Side-chain recognition at an actinomycete effector-binding domain

A tryptophan on a β-strand, with tyrosines and prolines nearby, marks the binding site on the target, an effector-binding domain-containing protein from Actinomycetes. Its partner is a 77-residue minibinder. All structures and binding outcomes here are computed predictions, and none is measured in an assay.

Target sequence: MPTEPAIIERAAQPYVAITARVRMAEIGNVVPPLSEEVFAWLDKHGVQPYGSAFWRYTVIDMSRYLQIEAGEPTAERVDGDERVHSGVLPAGHYATLRHIGAPQTLVDATRRLLEWADGQRLRWDSSPSPEGEQWGCRLEIYHTNPQDEPDMNSWETELAFRLAD

Starting binder: MSFKERYEKAYLEFAEKAQDVLKSGKGKDEIKEALKALVDVAKEDDPSDPDNVDKIDFDNPYDIKFLLIGAKKYLGQ

Each trial makes substitutions in the template, the best binder so far, and is judged against it.

The Leu22Val variant's predicted affinity for the target decreases. Leu22, in the binder's first helix, rests against target Pro150 and Trp155. The shorter valine reaches only the proline, so lost contact with the indole ring is the likely cost. Leucine stays.

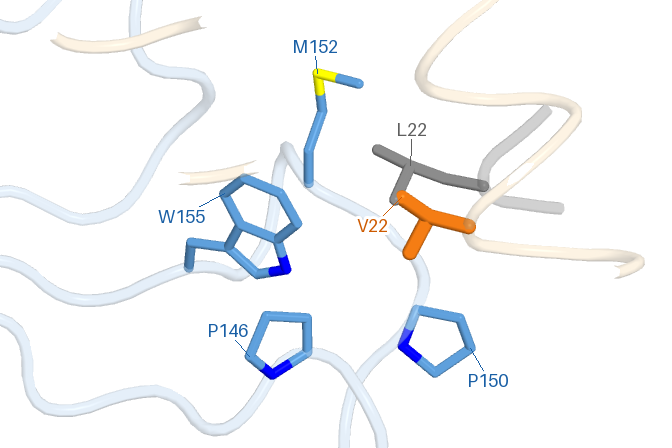
Leu22Val beside target Pro150 and Trp155, with the old side chain gray, the new one orange and target residues blue. Here and below, any dashes link polar atoms that lie close in one sampled model; the text follows the consensus of the predictions, so the two can differ.

With Gln19Leu+Lys73Tyr, binding is expected to fall far below the template's. In the template, first-helix Gln19 hydrogen-bonds to the backbone of target Pro150 and Met152, while third-helix Lys73 touches target Ile27, hydrogen-bonds to Tyr57 and pairs with Glu140. Leucine cannot make such hydrogen bonds, nor tyrosine the salt bridge. The variant cannot be placed reliably on the target, however, and neither substitution can be blamed alone.

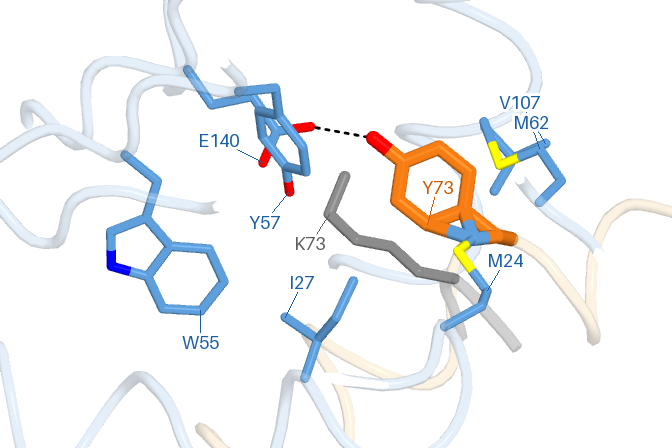
Lys73Tyr with target Ile27, Trp55, Tyr57 and Glu140.

The Tyr62Arg substitution greatly enhances predicted affinity. The tyrosine, early in the third helix, lies against target Asn145 and Pro146 and hydrogen-bonds to the asparagine. Arginine keeps the proline contact, meets target Phe39 and forms salt bridges with Glu36 and Glu72. A long cationic side chain appears to suit this acidic patch, and the variant becomes the template.

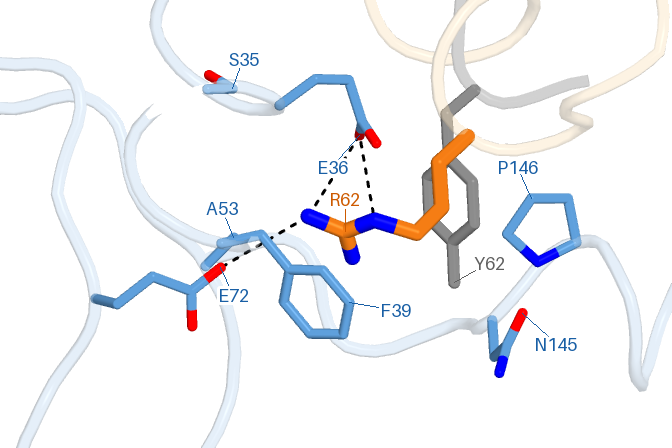
Tyr62Arg among target Glu36, Phe39, Glu72 and Asn145.

The Asp63His variant is predicted to bind about as well as the template. Third-helix Asp63 sits close to the like charge of target Glu36. Histidine removes that pairing and touches target Pro33 as well as Glu36, but this brings no clear benefit and is not kept.

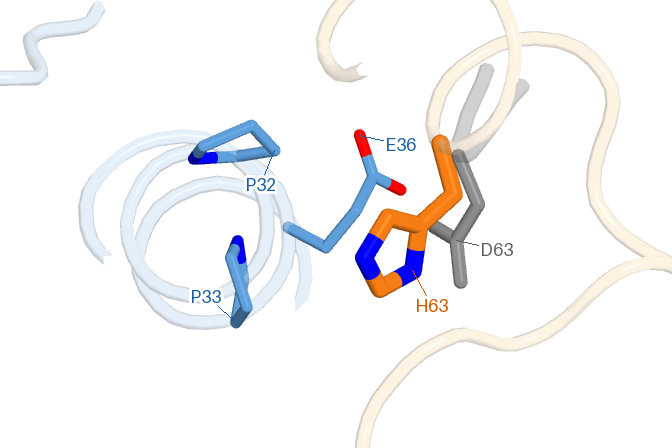
Asp63His near target Pro32, Pro33 and Glu36.

Here Ala18Pro+Gly70Asp sharply lowers computed binding. First-helix Ala18 only grazes target Met152, whereas third-helix Gly70 shares a backbone hydrogen bond with target Gly28. Proline may disrupt its helix, and aspartate may crowd a close backbone approach. With no dependable model of this complex, both explanations remain conjecture, and the template stands.

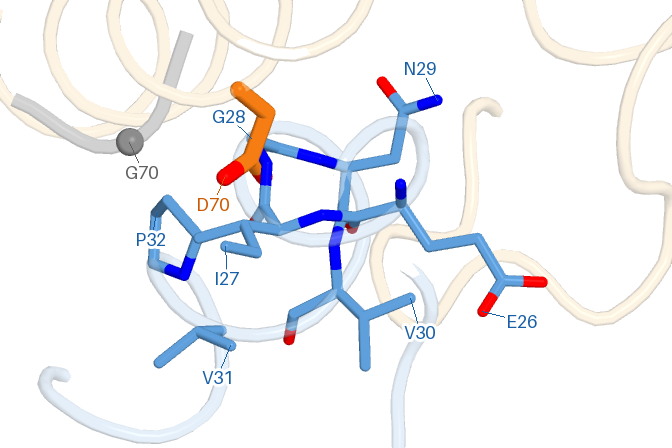
Gly70Asp, with the variant laid onto the template's pose, near target Ile27, Gly28 and Asn29.

The Ala71Tyr+Lys72Ala variant's predicted affinity increases. In the third helix, Ala71 scarcely reaches target Gly28, while tyrosine covers both Gly28 and Asn29. Next door, lysine's contact with target Gln104 gives way to alanine's with Pro103, and binder Leu75 now meets Gln104. Added packing at 71, removal of the lysine, or both may be responsible. The pair enters the template.

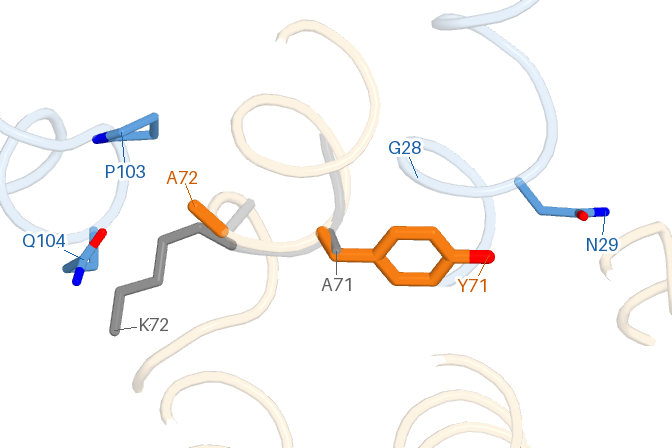
Ala71Tyr+Lys72Ala with target Gly28, Asn29, Pro103 and Gln104.

With Tyr74Leu, binding is expected to stay level. Either side chain, late in the third helix, lies against target Met24 and Ala25, suggesting that an aliphatic group can supply this nonpolar contact. The template keeps tyrosine.

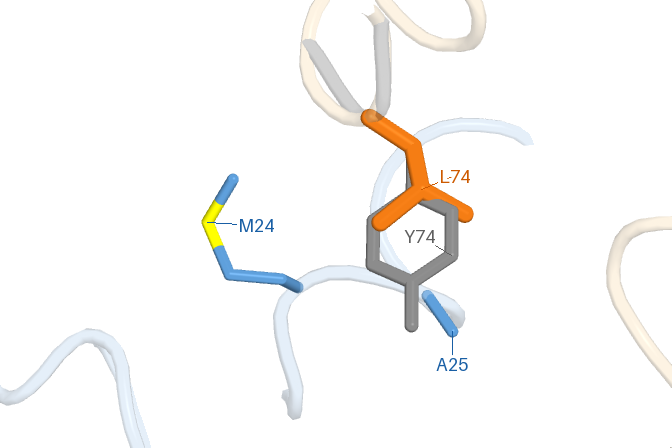
Tyr74Leu beside target Met24 and Ala25.

The Asp49Val+Asp63Leu substitutions enhance modelled affinity. Both binder aspartates face target glutamates: loop residue Asp49 is near Glu26, and Asp63 near Glu36. Valine instead contacts target Ala25, and leucine fits against Pro32 and Glu36. Trading repulsion for nonpolar packing plausibly helps, although the neutral Asp63His result suggests that losing the charge at 63 is not sufficient. Both substitutions are carried forward, their separate shares unknown.

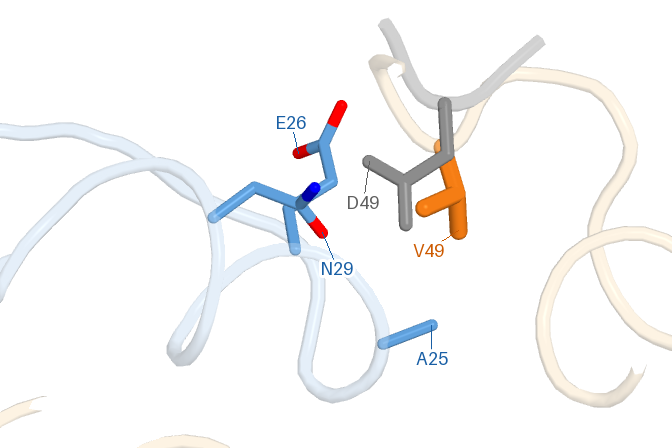
Asp49Val near target Ala25, Glu26 and Asn29.

The Pro50Thr+Leu67Met variant is predicted to bind about as well as this template. In the binder's loop, proline's backbone hydrogen bond to target Asn29 is replaced by threonine's bonds to Glu26. In the third helix, methionine touches target Pro32 as leucine does. The exchanges seem to balance, and neither is adopted.

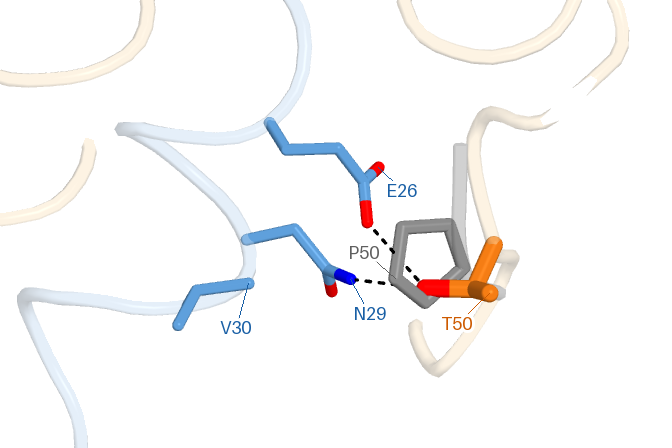
Pro50Thr with target Glu26, Asn29 and Val30.

Here Ser48Glu+Tyr74Phe keeps predicted binding steady. Loop residue Ser48 has little contact with the target, whereas glutamate forms a salt bridge with its Arg23. Phenylalanine preserves the packing against target Met24 and Ala25. The new ion pair may merely repay the cost of shedding water, and the template is unchanged.

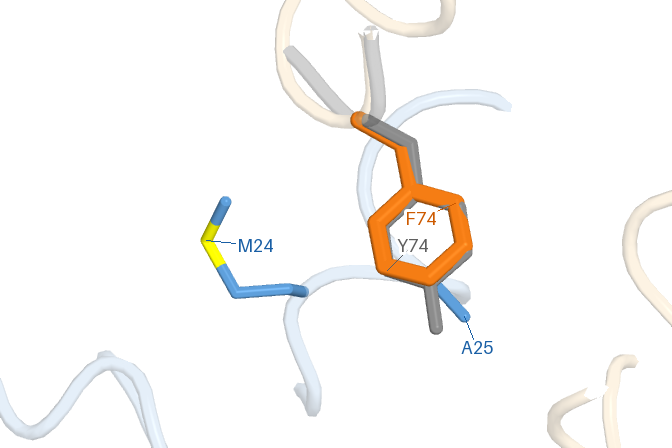
Tyr74Phe beside target Met24 and Ala25.

The Pro50Ile variant's computed affinity is maintained. Isoleucine retains the backbone hydrogen bond to target Asn29 but not proline's packing there, and binder Asn52 and Tyr71 lose hydrogen bonds to the same asparagine. These contacts appear to matter little. Proline remains.

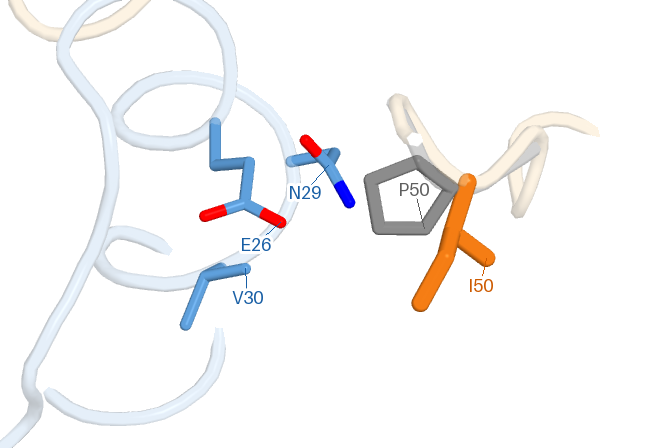
Pro50Ile near target Glu26, Asn29 and Val30.

Once Ser48Arg+Ala72Met is introduced, binding is expected to match the template's. Arginine lies against the like-charged target Arg23, while methionine extends alanine's contact with target Pro103 to Gln104, Leu106 and Val107. Repulsion could offset better packing, or both effects could be small. The pair is set aside.

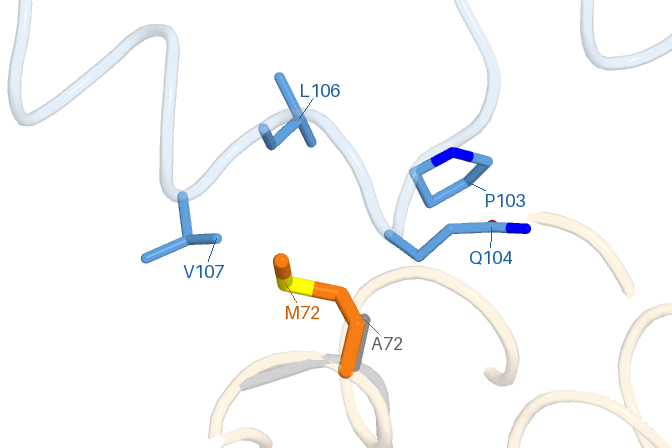
Ala72Met among target Pro103, Gln104, Leu106 and Val107.

The Ala15Trp substitution is neutral with respect to predicted affinity. First-helix Ala15 only brushes target Gln104 and Met152. Tryptophan contacts both, along with Ala102 and Asn153, and hydrogen-bonds to Gln104. The contacts do not explain why this broader footprint gains nothing, and alanine stays.

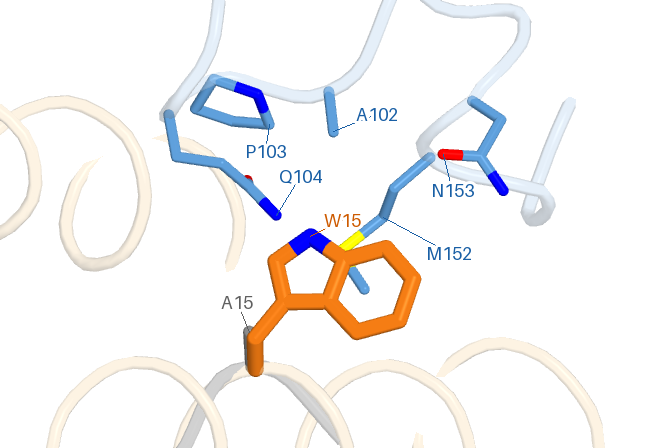
Ala15Trp with target Ala102, Gln104, Met152 and Asn153.

The Asp46Val variant binds about as well in the predictions. Loop residue Asp46 forms a salt bridge with target Arg23 and touches Ala25. Valine keeps only the latter contact, while binder Ser48 gains a hydrogen bond to target Glu26. The salt bridge seems dispensable, though the template retains it.

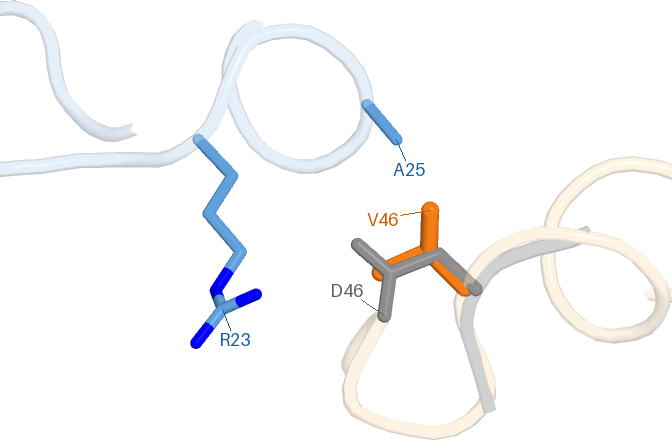
Asp46Val beside target Arg23 and Ala25.

Here Tyr71Leu holds modelled binding steady. Leucine still meets target Gly28 but gives up tyrosine's packing and hydrogen bond with Asn29. The earlier gain from Ala71Tyr+Lys72Ala therefore probably does not depend on the phenol group. The substitution is not kept.

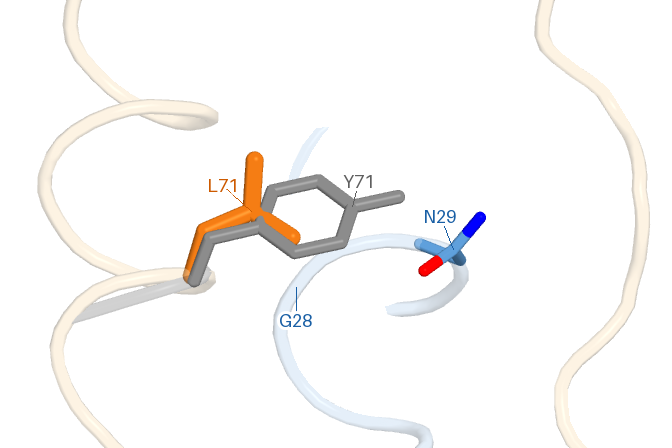
Tyr71Leu with target Gly28 and Asn29.

The Lys65Met variant's predicted affinity is maintained. Third-helix Lys65 hydrogen-bonds to the backbone of target Thr144 and runs alongside Pro146 and Trp155. Methionine preserves just the packing, which suggests that lysine's hydrocarbon stem is the useful part. Lysine stays.

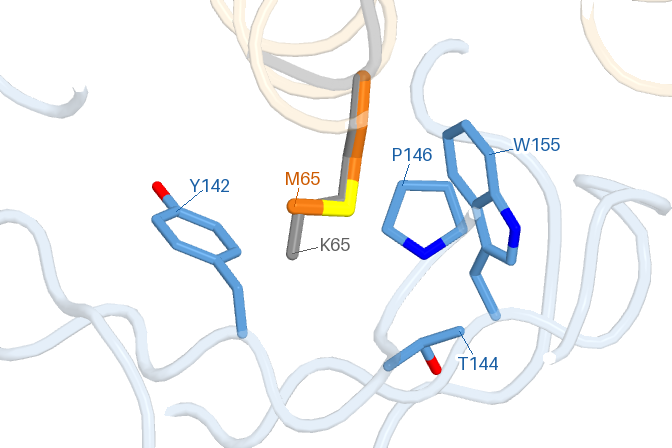
Lys65Met near target Thr144, Pro146 and Trp155.

The best design overall carries Asp49Val+Tyr62Arg+Asp63Leu+Ala71Tyr+Lys72Ala. It is predicted to bind far better than the starting binder, and its interface is modelled with confidence.

Final binder: MSFKERYEKAYLEFAEKAQDVLKSGKGKDEIKEALKALVDVAKEDDPSVPDNVDKIDFDNPRLIKFLLIGYAKYLGQ

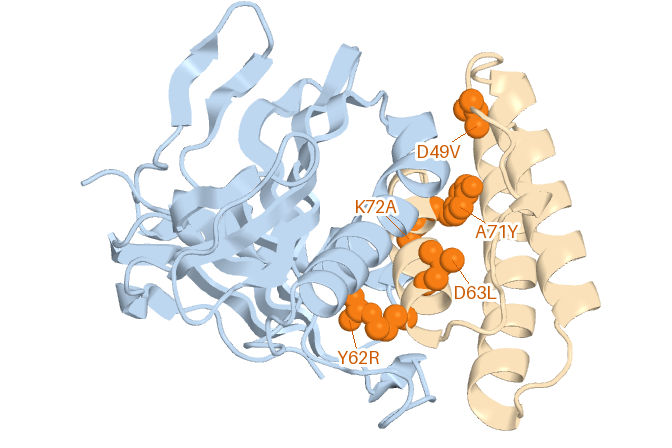
The whole final complex, with the target pale blue, the binder pale orange and side chains that differ from the start as orange spheres.

The predictions favor an interface built on the binder's third helix. Its nonpolar Phe66, Leu68 and Ile69, never varied here, together cover target Trp55, Pro103, Tyr142 and Trp155. The clearest single gain is arginine at binder position 62, facing target Glu36 and Glu72. Also favored, each as a pair, are nonpolar residues at binder positions 49 and 63, and a bulky residue at 71 with alanine in place of lysine at 72. In the first helix, position 22 does better with leucine's reach toward target Trp155.

Binder positions 65 and 74 appear to need mainly nonpolar surface, while 15, 46, 48 and 50 tolerate the replacements tried. The predictions argue against leaving aspartates opposite both target Glu26 and Glu36. They also favor preserving the binder's polar anchors Gln19 and Lys73, its compact Gly70 and a first helix free of proline at 18, although the evidence for these comes only from paired substitutions.